Interviewer: A histidine in one loop of this site meets both helices of the binder. It belongs to our target, a dirigent protein from Selaginella moellendorffii.

The target sequence is: MVSSASQEPKRPSSVSFYMHDTLQNKTHPWTDTAVEVAGPHHNLTGLGFGKIIVFNDSLTDGPSLASSKVVGKGQGVYIYDHTQAGVAFNALLLFSALIETGEYNGTINFMGADVILAPSRDISVVGGTGDFEMARGIATITTHSIDGDTFIVLFKIKLIYW

The starting minibinder, 76 residues long, is: LSLIERLEARMAAYNDRILRLMKKLVEVNDETPPGDSPEARRKRAEAKEYIAQIEALGAKIARLRAMAEAEERRLQ

Modelled complex:
């Protein structure tokens, strides 16, 4: 039996996945998984203070979207909140990972500063549902690769429960 | 081309350069061994140079954006 009782959340101690975010693909814009919904008027792609981007990204068990198993969806927003004087390309990241692997089913919720230029950066796990009920923890984020206009971002998540 | 259109083209070109540097930064970070070896130090110095270039280009974009916003106000 994989749980202590039937109906109990599985509450794994760790989860990892790759998130695939495509914004403003110039050649194939229909492939975008993220869209700017507010921000400065100028058509400046990428990193700019005041932009609000909504996303619905695929989550996979490996870095290649074509050859990896889809394990869920990452859905939420990032808000570019660094000033131009600082030139640090930070975003407030707020989203849910909807995990549906068959083994684990539920959501993990995240909030924190994504310091994009850092080799790795941490954000908080602020909740969960289903198999992740009452989750807290830390997600360590690294940019695994940039494939054209797609950022492939690795999340390594350490979970505790209360 | 109008002044605004020229400024937007320059901002786009700088943004494309930033994306290419971010790709190089990701690659060099992945290649950097742990610890404090001479190879690790060289890779970290390379990463720091890419970050400095990204930040300099970001500052140029910010100035061009301010110029474009000022021109829009002047034309109203």
């Amino acid at each position: 039996m994989v749980s202590s009782a039937s109906q109990e959340p599985k509450r794994p101690s760790s989860v990892s996945f790759y998130m695939h975010d495509t914004l403003q693909n110039k050649t194939h814009p229909w492939t975008d998984t993220a869209v700017e919904v507010a921000g400065p008027h100028h058509n400046l792609t990428g990193l700019g203070f005041g932009k609000i981007i909504v996303f619905n990204d695929s989550l996979t068990d490996g870095p290649s979207l074509a050859s990896s198993k889809v394990v869920g969806k990452g859905q939420g927003v990032y808000i570019y909140d660094h000033t131009q004087a600082g030139v640090a390309f930070n975003a407030l990241l707020l989203f849910s990972a909807l995990i549906e692997t068959g083994e684990y089913n539920g959501t993990i919720n995240f909030m924190g500063a994504d310091v994009i230029l850092a080799p790795s950066r941490d954000i908080s796990v602020v909740g969960g549902t289903g198999d992740f009920e009452m989750a807290r923890g830390i997600a360590t984020i690294t940019t695994h690769s940039i494939d054209g206009d797609t950022f492939i971002v690795l999340f390594k998540i350490k979970l505790i429960y209360w | 081309l109008s002044l605004i259109e020229r400024l937007e083209a320059r901002m786009a070109a700088y943004n494309d350069r930033i994306l290419r540097l971010m790709k190089k930064l990701v690659e060099v970070n992945d290649e950097t061994p742990p610890g404090d070896s001479p190879e690790a130090r060289r890779k970290r110095a390379e990463a720091k140079e890419y970050i400095a270039q990204i930040e300099a280009l970001g500052a140029k974009i910010a100035r061009l954006r301010a110029m474009a916003e000022a021109e829009e106000r002047r034309l109203q």

How do they fit together?

Designer: Every structure and binding change here comes from computation, not measurement. That histidine is the target's His42, met by the binder's Glu8, Met11, Ala68 and Glu72. Further along, the binder's helices cover the target's Leu44, Phe89, Leu117 and Phe151. The starting design is our baseline until a mutant improves on it.

Interviewer: Is the binder's Ile51→Leu likely to harm binding?

Designer: Yes, likely very harmful. Ile51, in the second helix, only grazes the target's Leu117, yet the mutant cannot be placed reliably. So light a contact doesn't explain the loss.

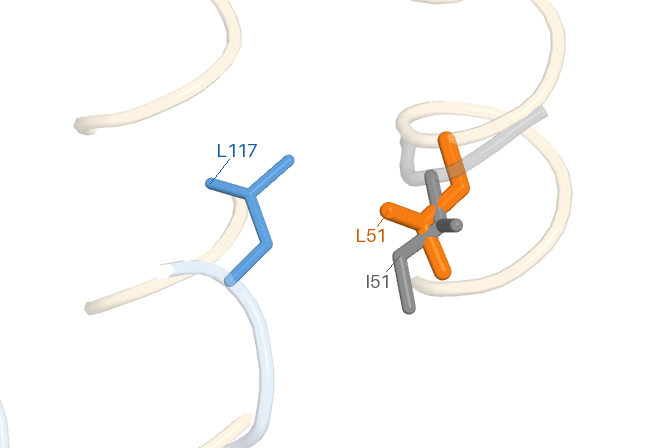
Ile51→Leu near Leu117, with the old side chain gray, the new one orange and target residues blue. Dashes in these pictures mark polar contacts in a single prediction; a bond that most other predictions lack is treated as absent in the text.

Interviewer: What is the expected outcome of Ile54→Phe?

Designer: Probably diminished binding. Ile54, a turn further along, rests against the target's Leu117. With phenylalanine the placement becomes uncertain, perhaps because a rigid ring fits poorly there despite being hydrophobic.

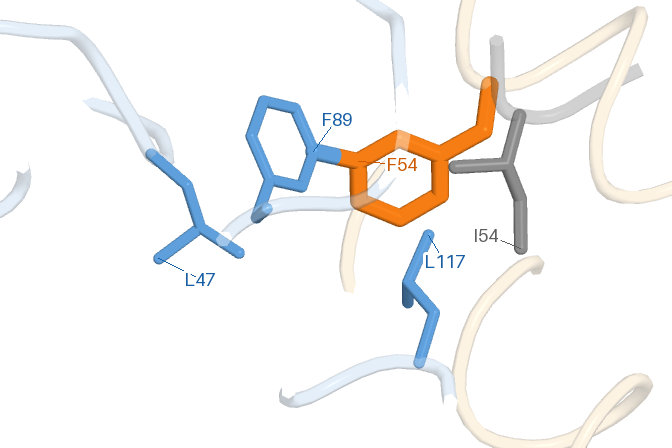
Ile54→Phe with the target's Leu47, Phe89 and Leu117.

Interviewer: How would binding shift with Ile54→His?

Designer: It would likely weaken sharply, again with no dependable model of the complex. Histidine brings both a ring and polarity, which may suit the target's greasy Leu117 even less. Isoleucine stays.

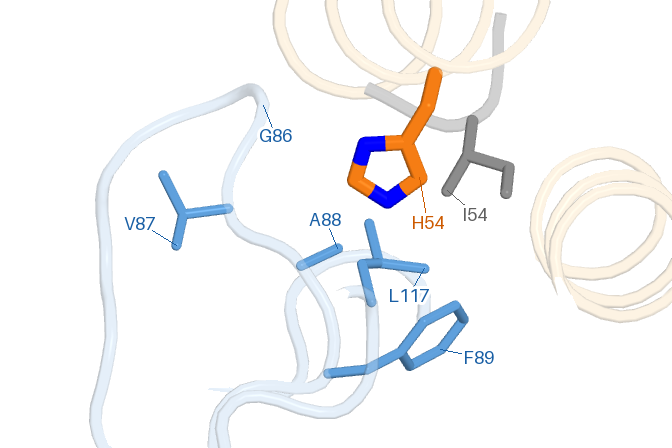
Ile54→His with the target's Val87, Phe89 and Leu117.

Interviewer: Summarise the consequence of Met11→Arg + Glu72→Asp.

Designer: Greatly reduced predicted binding. In the baseline, Met11 lies against the target's His42 and Leu44, and Glu72 meets His42 from the second helix. The mutant has no trustworthy binding position, and I can't separate the added charge from the shortened acid.

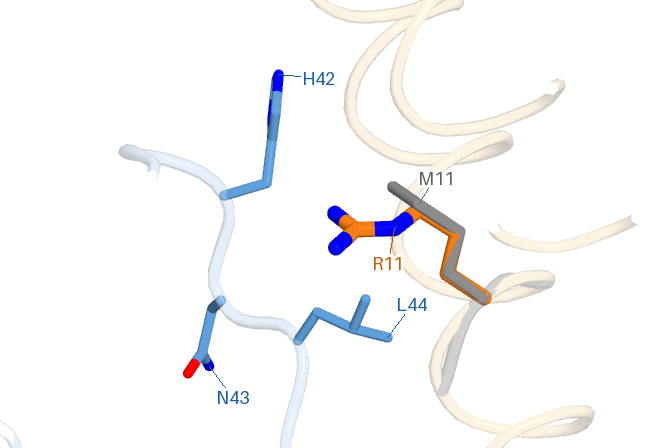
Met11→Arg, overlaid on the baseline pose, with the target's His42, Asn43 and Leu44.

Interviewer: Tighter or looser after Asn29→Val?

Designer: Much looser, in the prediction. Asn29, in the first helix, sits against the target's Pro119, while the valine mutant finds no convincing fit. A short, branched side chain may be the wrong shape for this spot.

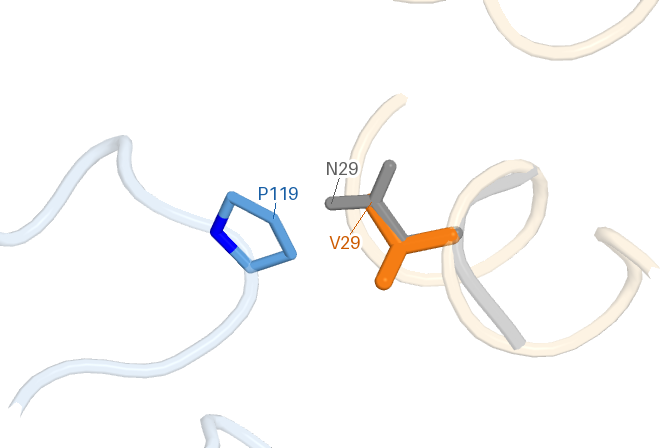
Asn29→Val, overlaid on the baseline pose, beside the target's Pro119.

Interviewer: Is Glu8→Met likely to be harmful?

Designer: No, likely neutral. Glu8 hydrogen-bonds to the target's His42, whereas methionine just brushes the neighbouring Asn43 and Leu44. The binder's Ala68 and Glu72 also lose His42, so these contacts seem dispensable here. The baseline stands.

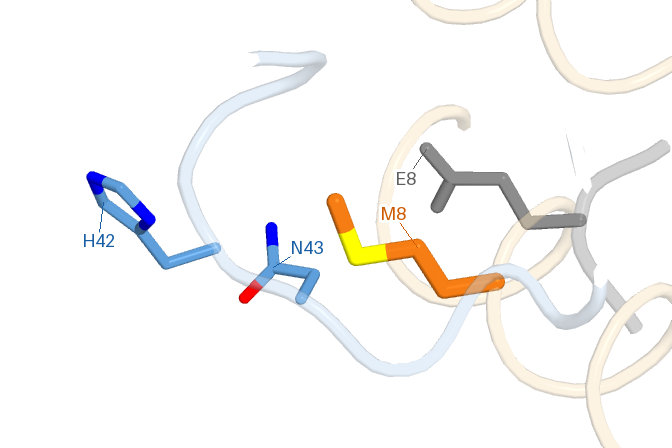
Glu8→Met with the target's His42 and Asn43.

Interviewer: What do you expect from Asn15→Ser?

Designer: Probably improved binding, and this becomes the baseline. Asn15, in the first helix, hydrogen-bonds to the backbone of the target's Thr45. Serine gives that up and lightly touches the target's Leu44 and Leu47, while the binder's Lys23 gains contact with the target's Ile146. A smaller side chain may let the helix settle better.

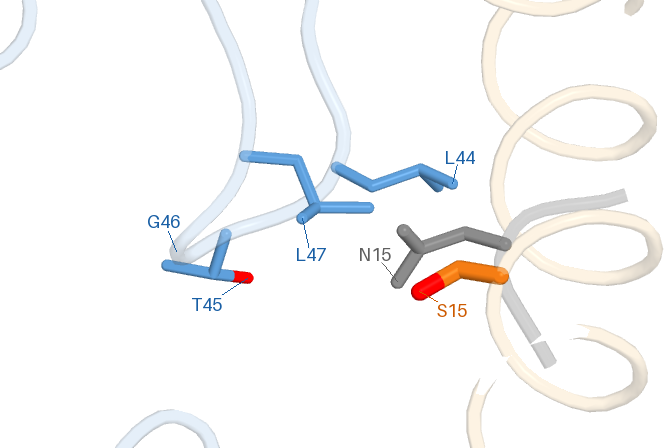
Asn15→Ser beside the target's loop from Leu44 to Leu47.

Interviewer: How would binding shift with Ile4→Thr?

Designer: It would probably not shift. Ile4, near the binder's N-terminus, only skims the target's His42, and threonine makes no lasting contact. There seems little to lose at this edge, and we keep isoleucine.

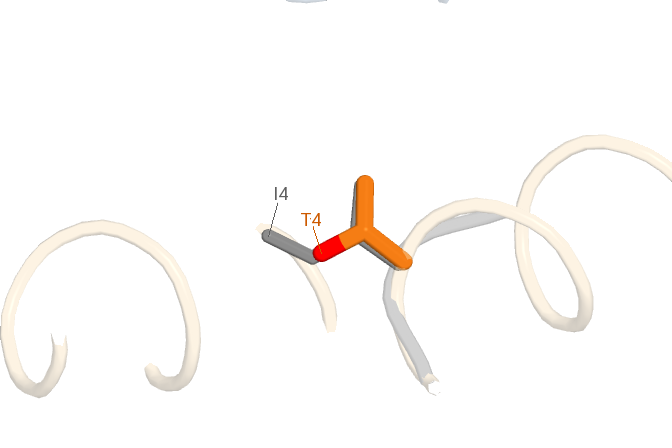
Ile4→Thr, with the old binder overlaid on the new pose and no target residue near enough to draw.

Interviewer: Sum up Met11→Gln + Glu55→Gln.

Designer: Sharply reduced binding is predicted. Met11 now leans on the target's Asn43 and Leu44, and Glu55, in the second helix, on its Gly86. The mutant cannot be positioned with confidence, and either replacement, or both, could be responsible.

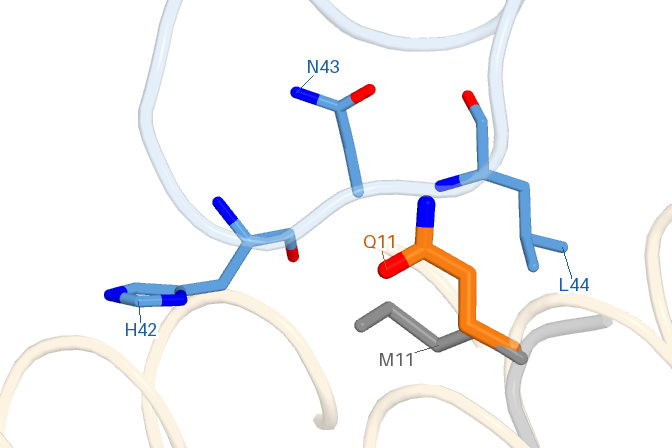
Met11→Gln, overlaid on the baseline pose, with the target's His42, Asn43 and Leu44.

Interviewer: Tighter or looser after Asn29→Tyr + Gly58→Asp?

Designer: Predicted tighter, so both enter the baseline. Where Asn29 meets only the target's Pro119, tyrosine lies against Ala118 and Pro119 and hydrogen-bonds to the backbone of Leu117. Gly58 has no stable contact, and aspartate grazes the target's Leu47. The binder's Glu69 also gains a backbone hydrogen bond with the target's His42. Aromatic rings sit well against proline, but neither replacement is tested alone, so the credit goes to the pair.

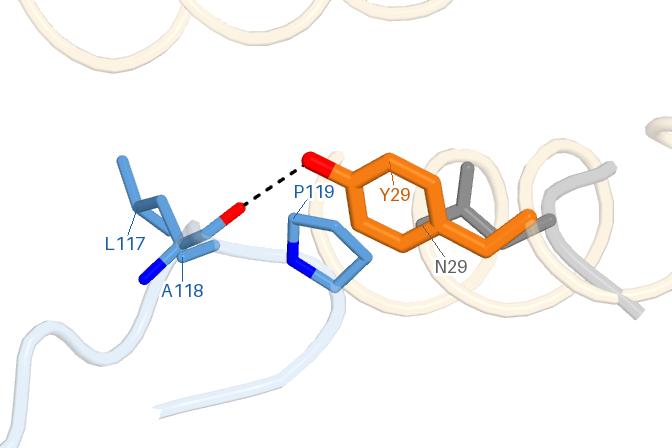
Asn29→Tyr with the target's Leu117, Ala118 and Pro119.

Interviewer: Would Glu8→Leu be harmful?

Designer: Yes, likely severely. In this baseline, Glu8 lightly touches the target's His42 and Asn43. With leucine the binder docks differently, putting that residue against the target's Ile79. Methionine is tolerated here in an earlier background, so losing the charge is an incomplete explanation.

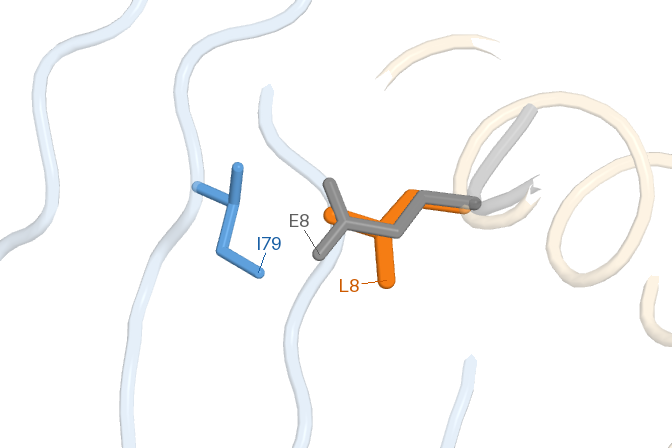
Glu8→Leu near the target's Ile79, with the old binder overlaid on the new pose.

Interviewer: What is the expected outcome of Met22→Gln + Glu69→Arg?

Designer: Probably much diminished binding, with no reliable arrangement of the complex. In the baseline, Met22 nestles against the target's Leu117 and Phe151, and Glu69 has its backbone hydrogen bond with His42. Burying a polar amide among hydrophobic residues is plausibly costly, though the charge reversal could contribute too.

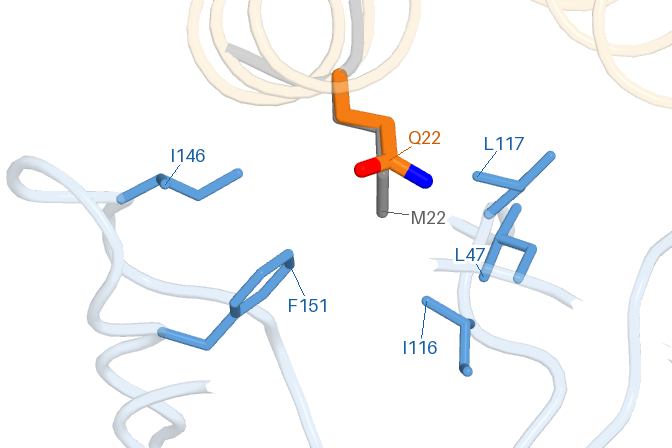
Met22→Gln, overlaid on the baseline pose, with the target's Leu47, Leu117, Ile146 and Phe151.

Interviewer: How would binding respond to Tyr29→Trp?

Designer: It would probably stay about level. Tryptophan covers the target's Leu117, Ala118 and Pro119 but lacks tyrosine's hydrogen bond. The binder's Met22 and Leu25 lose the target's Leu117, and Glu69 loses its bond with His42. The larger ring may offset those losses, but tyrosine stays.

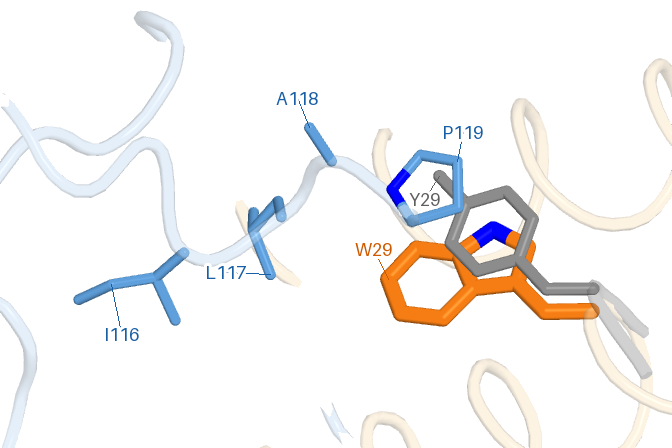
Tyr29→Trp with the target's Leu117, Ala118 and Pro119.

Interviewer: Summarise the consequence of Met11→Glu.

Designer: Essentially unaltered predicted binding, so methionine remains. Met11 touches the target's Leu44, while glutamate holds no persistent contact. The binder's Arg65 also loses the target's Pro40 and Leu44, and Ala68 loses His42. Evidently this position can take a polar residue, which cautions against blaming the earlier paired losses simply on removing methionine.

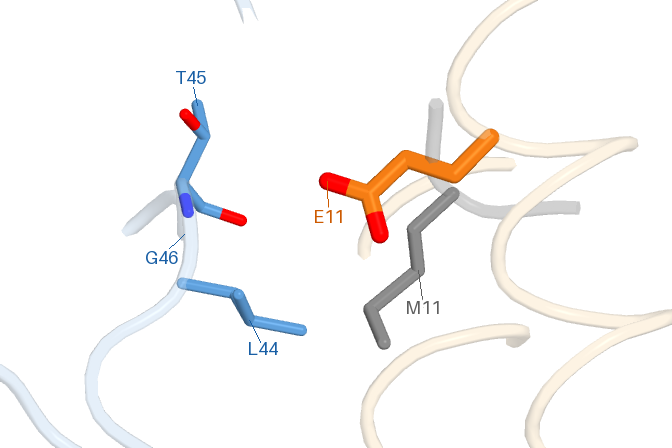
Met11→Glu with the target's Leu44, Thr45 and Gly46.

Interviewer: Tighter or looser after Ile54→Arg + Glu55→Ala?

Designer: Far looser, by prediction, and the binder's position is unresolved. In the baseline, Ile54 contacts the target's Leu117, and Glu55 skims Val87, Ala88 and Phe89. Arginine's poor fit to a hydrophobic patch would agree with the other results at position 54, but alanine's share is unknown.

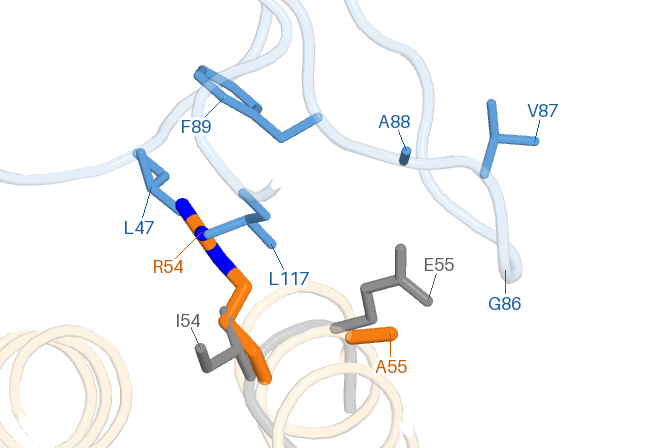
Ile54→Arg + Glu55→Ala, overlaid on the baseline pose, with the target's Val87, Ala88, Phe89 and Leu117.

Interviewer: Is Lys23→His likely to hurt?

Designer: Yes, likely harmful. Lys23, in the first helix, lies along the target's Ile146, which histidine hardly reaches. The binder's Glu69 trades its bond with the target's His42 for contact with His41, while Arg65 loses Leu44 and Glu72 loses His42. A long, flexible side chain may suit this position better than a short ring.

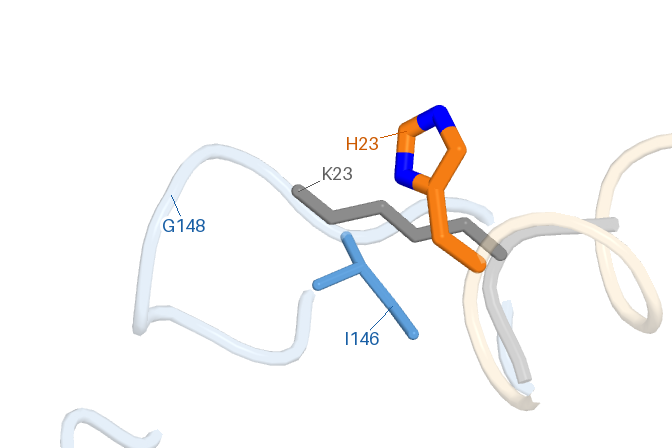
Lys23→His with the target's Ile146 and Gly148.

Interviewer: What outcome do you expect for Arg65→Asn?

Designer: Probably improved binding, giving a new baseline. Arg65, in the second helix, rests against the target's Pro40 and Leu44. Asparagine instead hydrogen-bonds to the backbone of His42 and Asn43, and its compact amide seems well matched to that loop. The binder's Met11 moves from the target's Leu44 to His42 and Asn43, and Leu19 gains Leu47. Lys23 loosens its hold on Ile146, and Glu69 loses its bond with His42.

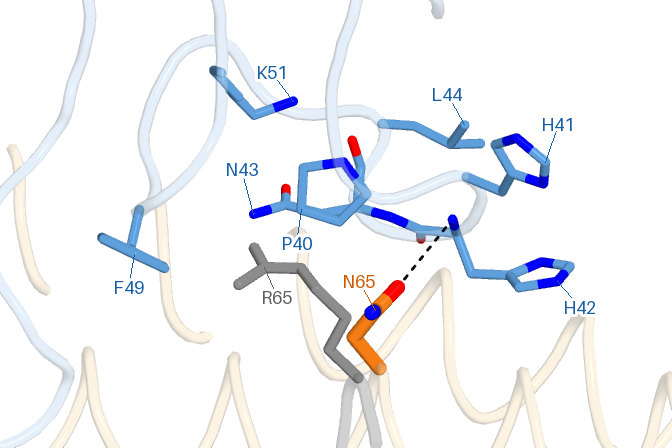
Arg65→Asn with the target's loop from Pro40 to Leu44.

Interviewer: How would binding shift with Ala12→Lys + Lys23→Arg?

Designer: It would probably change little, so neither is kept. Alanine and lysine at position 12 both just brush the target's Thr45. Arg23 contacts the target's Ile146 more fully than lysine and hydrogen-bonds to the backbone of Gly148, and the binder's Asn65 picks up Pro40. Extra contacts need not mean a better prediction.

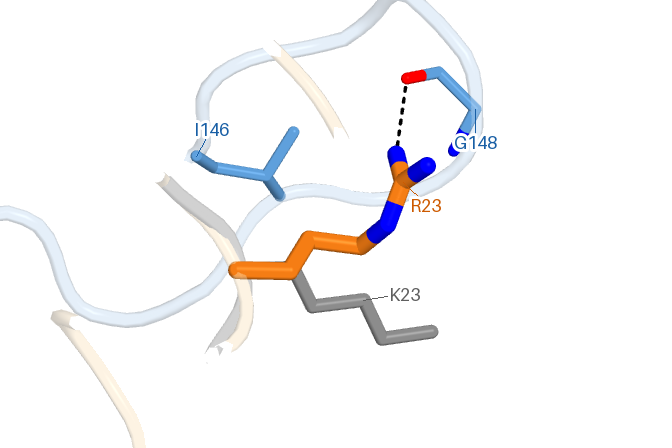
Lys23→Arg with the target's Ile146 and Gly148.

Interviewer: Which design comes out best overall?

Designer: The one carrying Asn15→Ser + Asn29→Tyr + Gly58→Asp + Arg65→Asn. It is predicted to bind far better than the starting design, with a confidently modelled interface.

Its sequence is: LSLIERLEARMAAYSDRILRLMKKLVEVYDETPPGDSPEARRKRAEAKEYIAQIEALDAKIARLNAMAEAEERRLQ

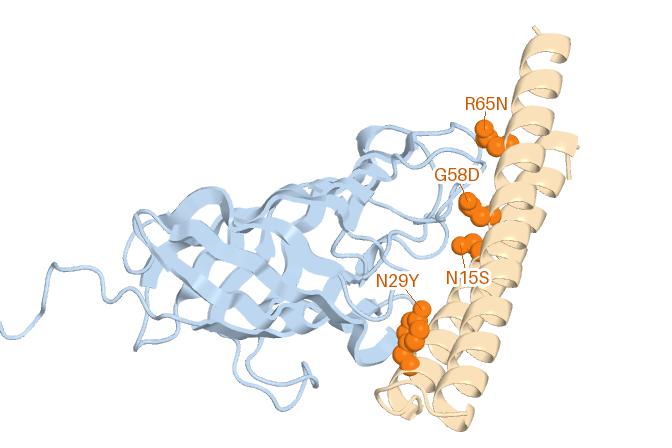
The final complex, with the target pale blue, the binder pale orange and side chains that differ from the start as orange spheres.

Interviewer: So what does this target want from a binder?

Designer: The predictions favor a hydrophobic centre, with the binder's Ile18, Leu19, Met22, Leu25, Ile51 and Ile54 covering the target's Leu47, Phe89, Leu117 and Phe151. Shape appears to matter, since isoleucine beats leucine at 51, and beats phenylalanine and histidine at 54.

At one end, they favor a large aromatic residue at binder position 29, tyrosine or tryptophan, against the target's Ala118 and Pro119. Tyrosine comes paired with Asp58, which finally rests against the target's Phe89. At the other end, they favor a small serine at 15 beside the target's Thr45, and asparagine at 65 bonding to the backbone of His42 and Asn43. The binder's Glu8 and Glu72 also hydrogen-bond to that histidine. A long lysine or arginine seems to suit position 23, while position 4 tolerates threonine and position 11 glutamate.

The predictions also argue against leucine at 8, valine at 29 and histidine at 23. Polar or charged residues at 22 and 54 look risky, though glutamine at 22 and arginine at 54 appear only alongside other replacements.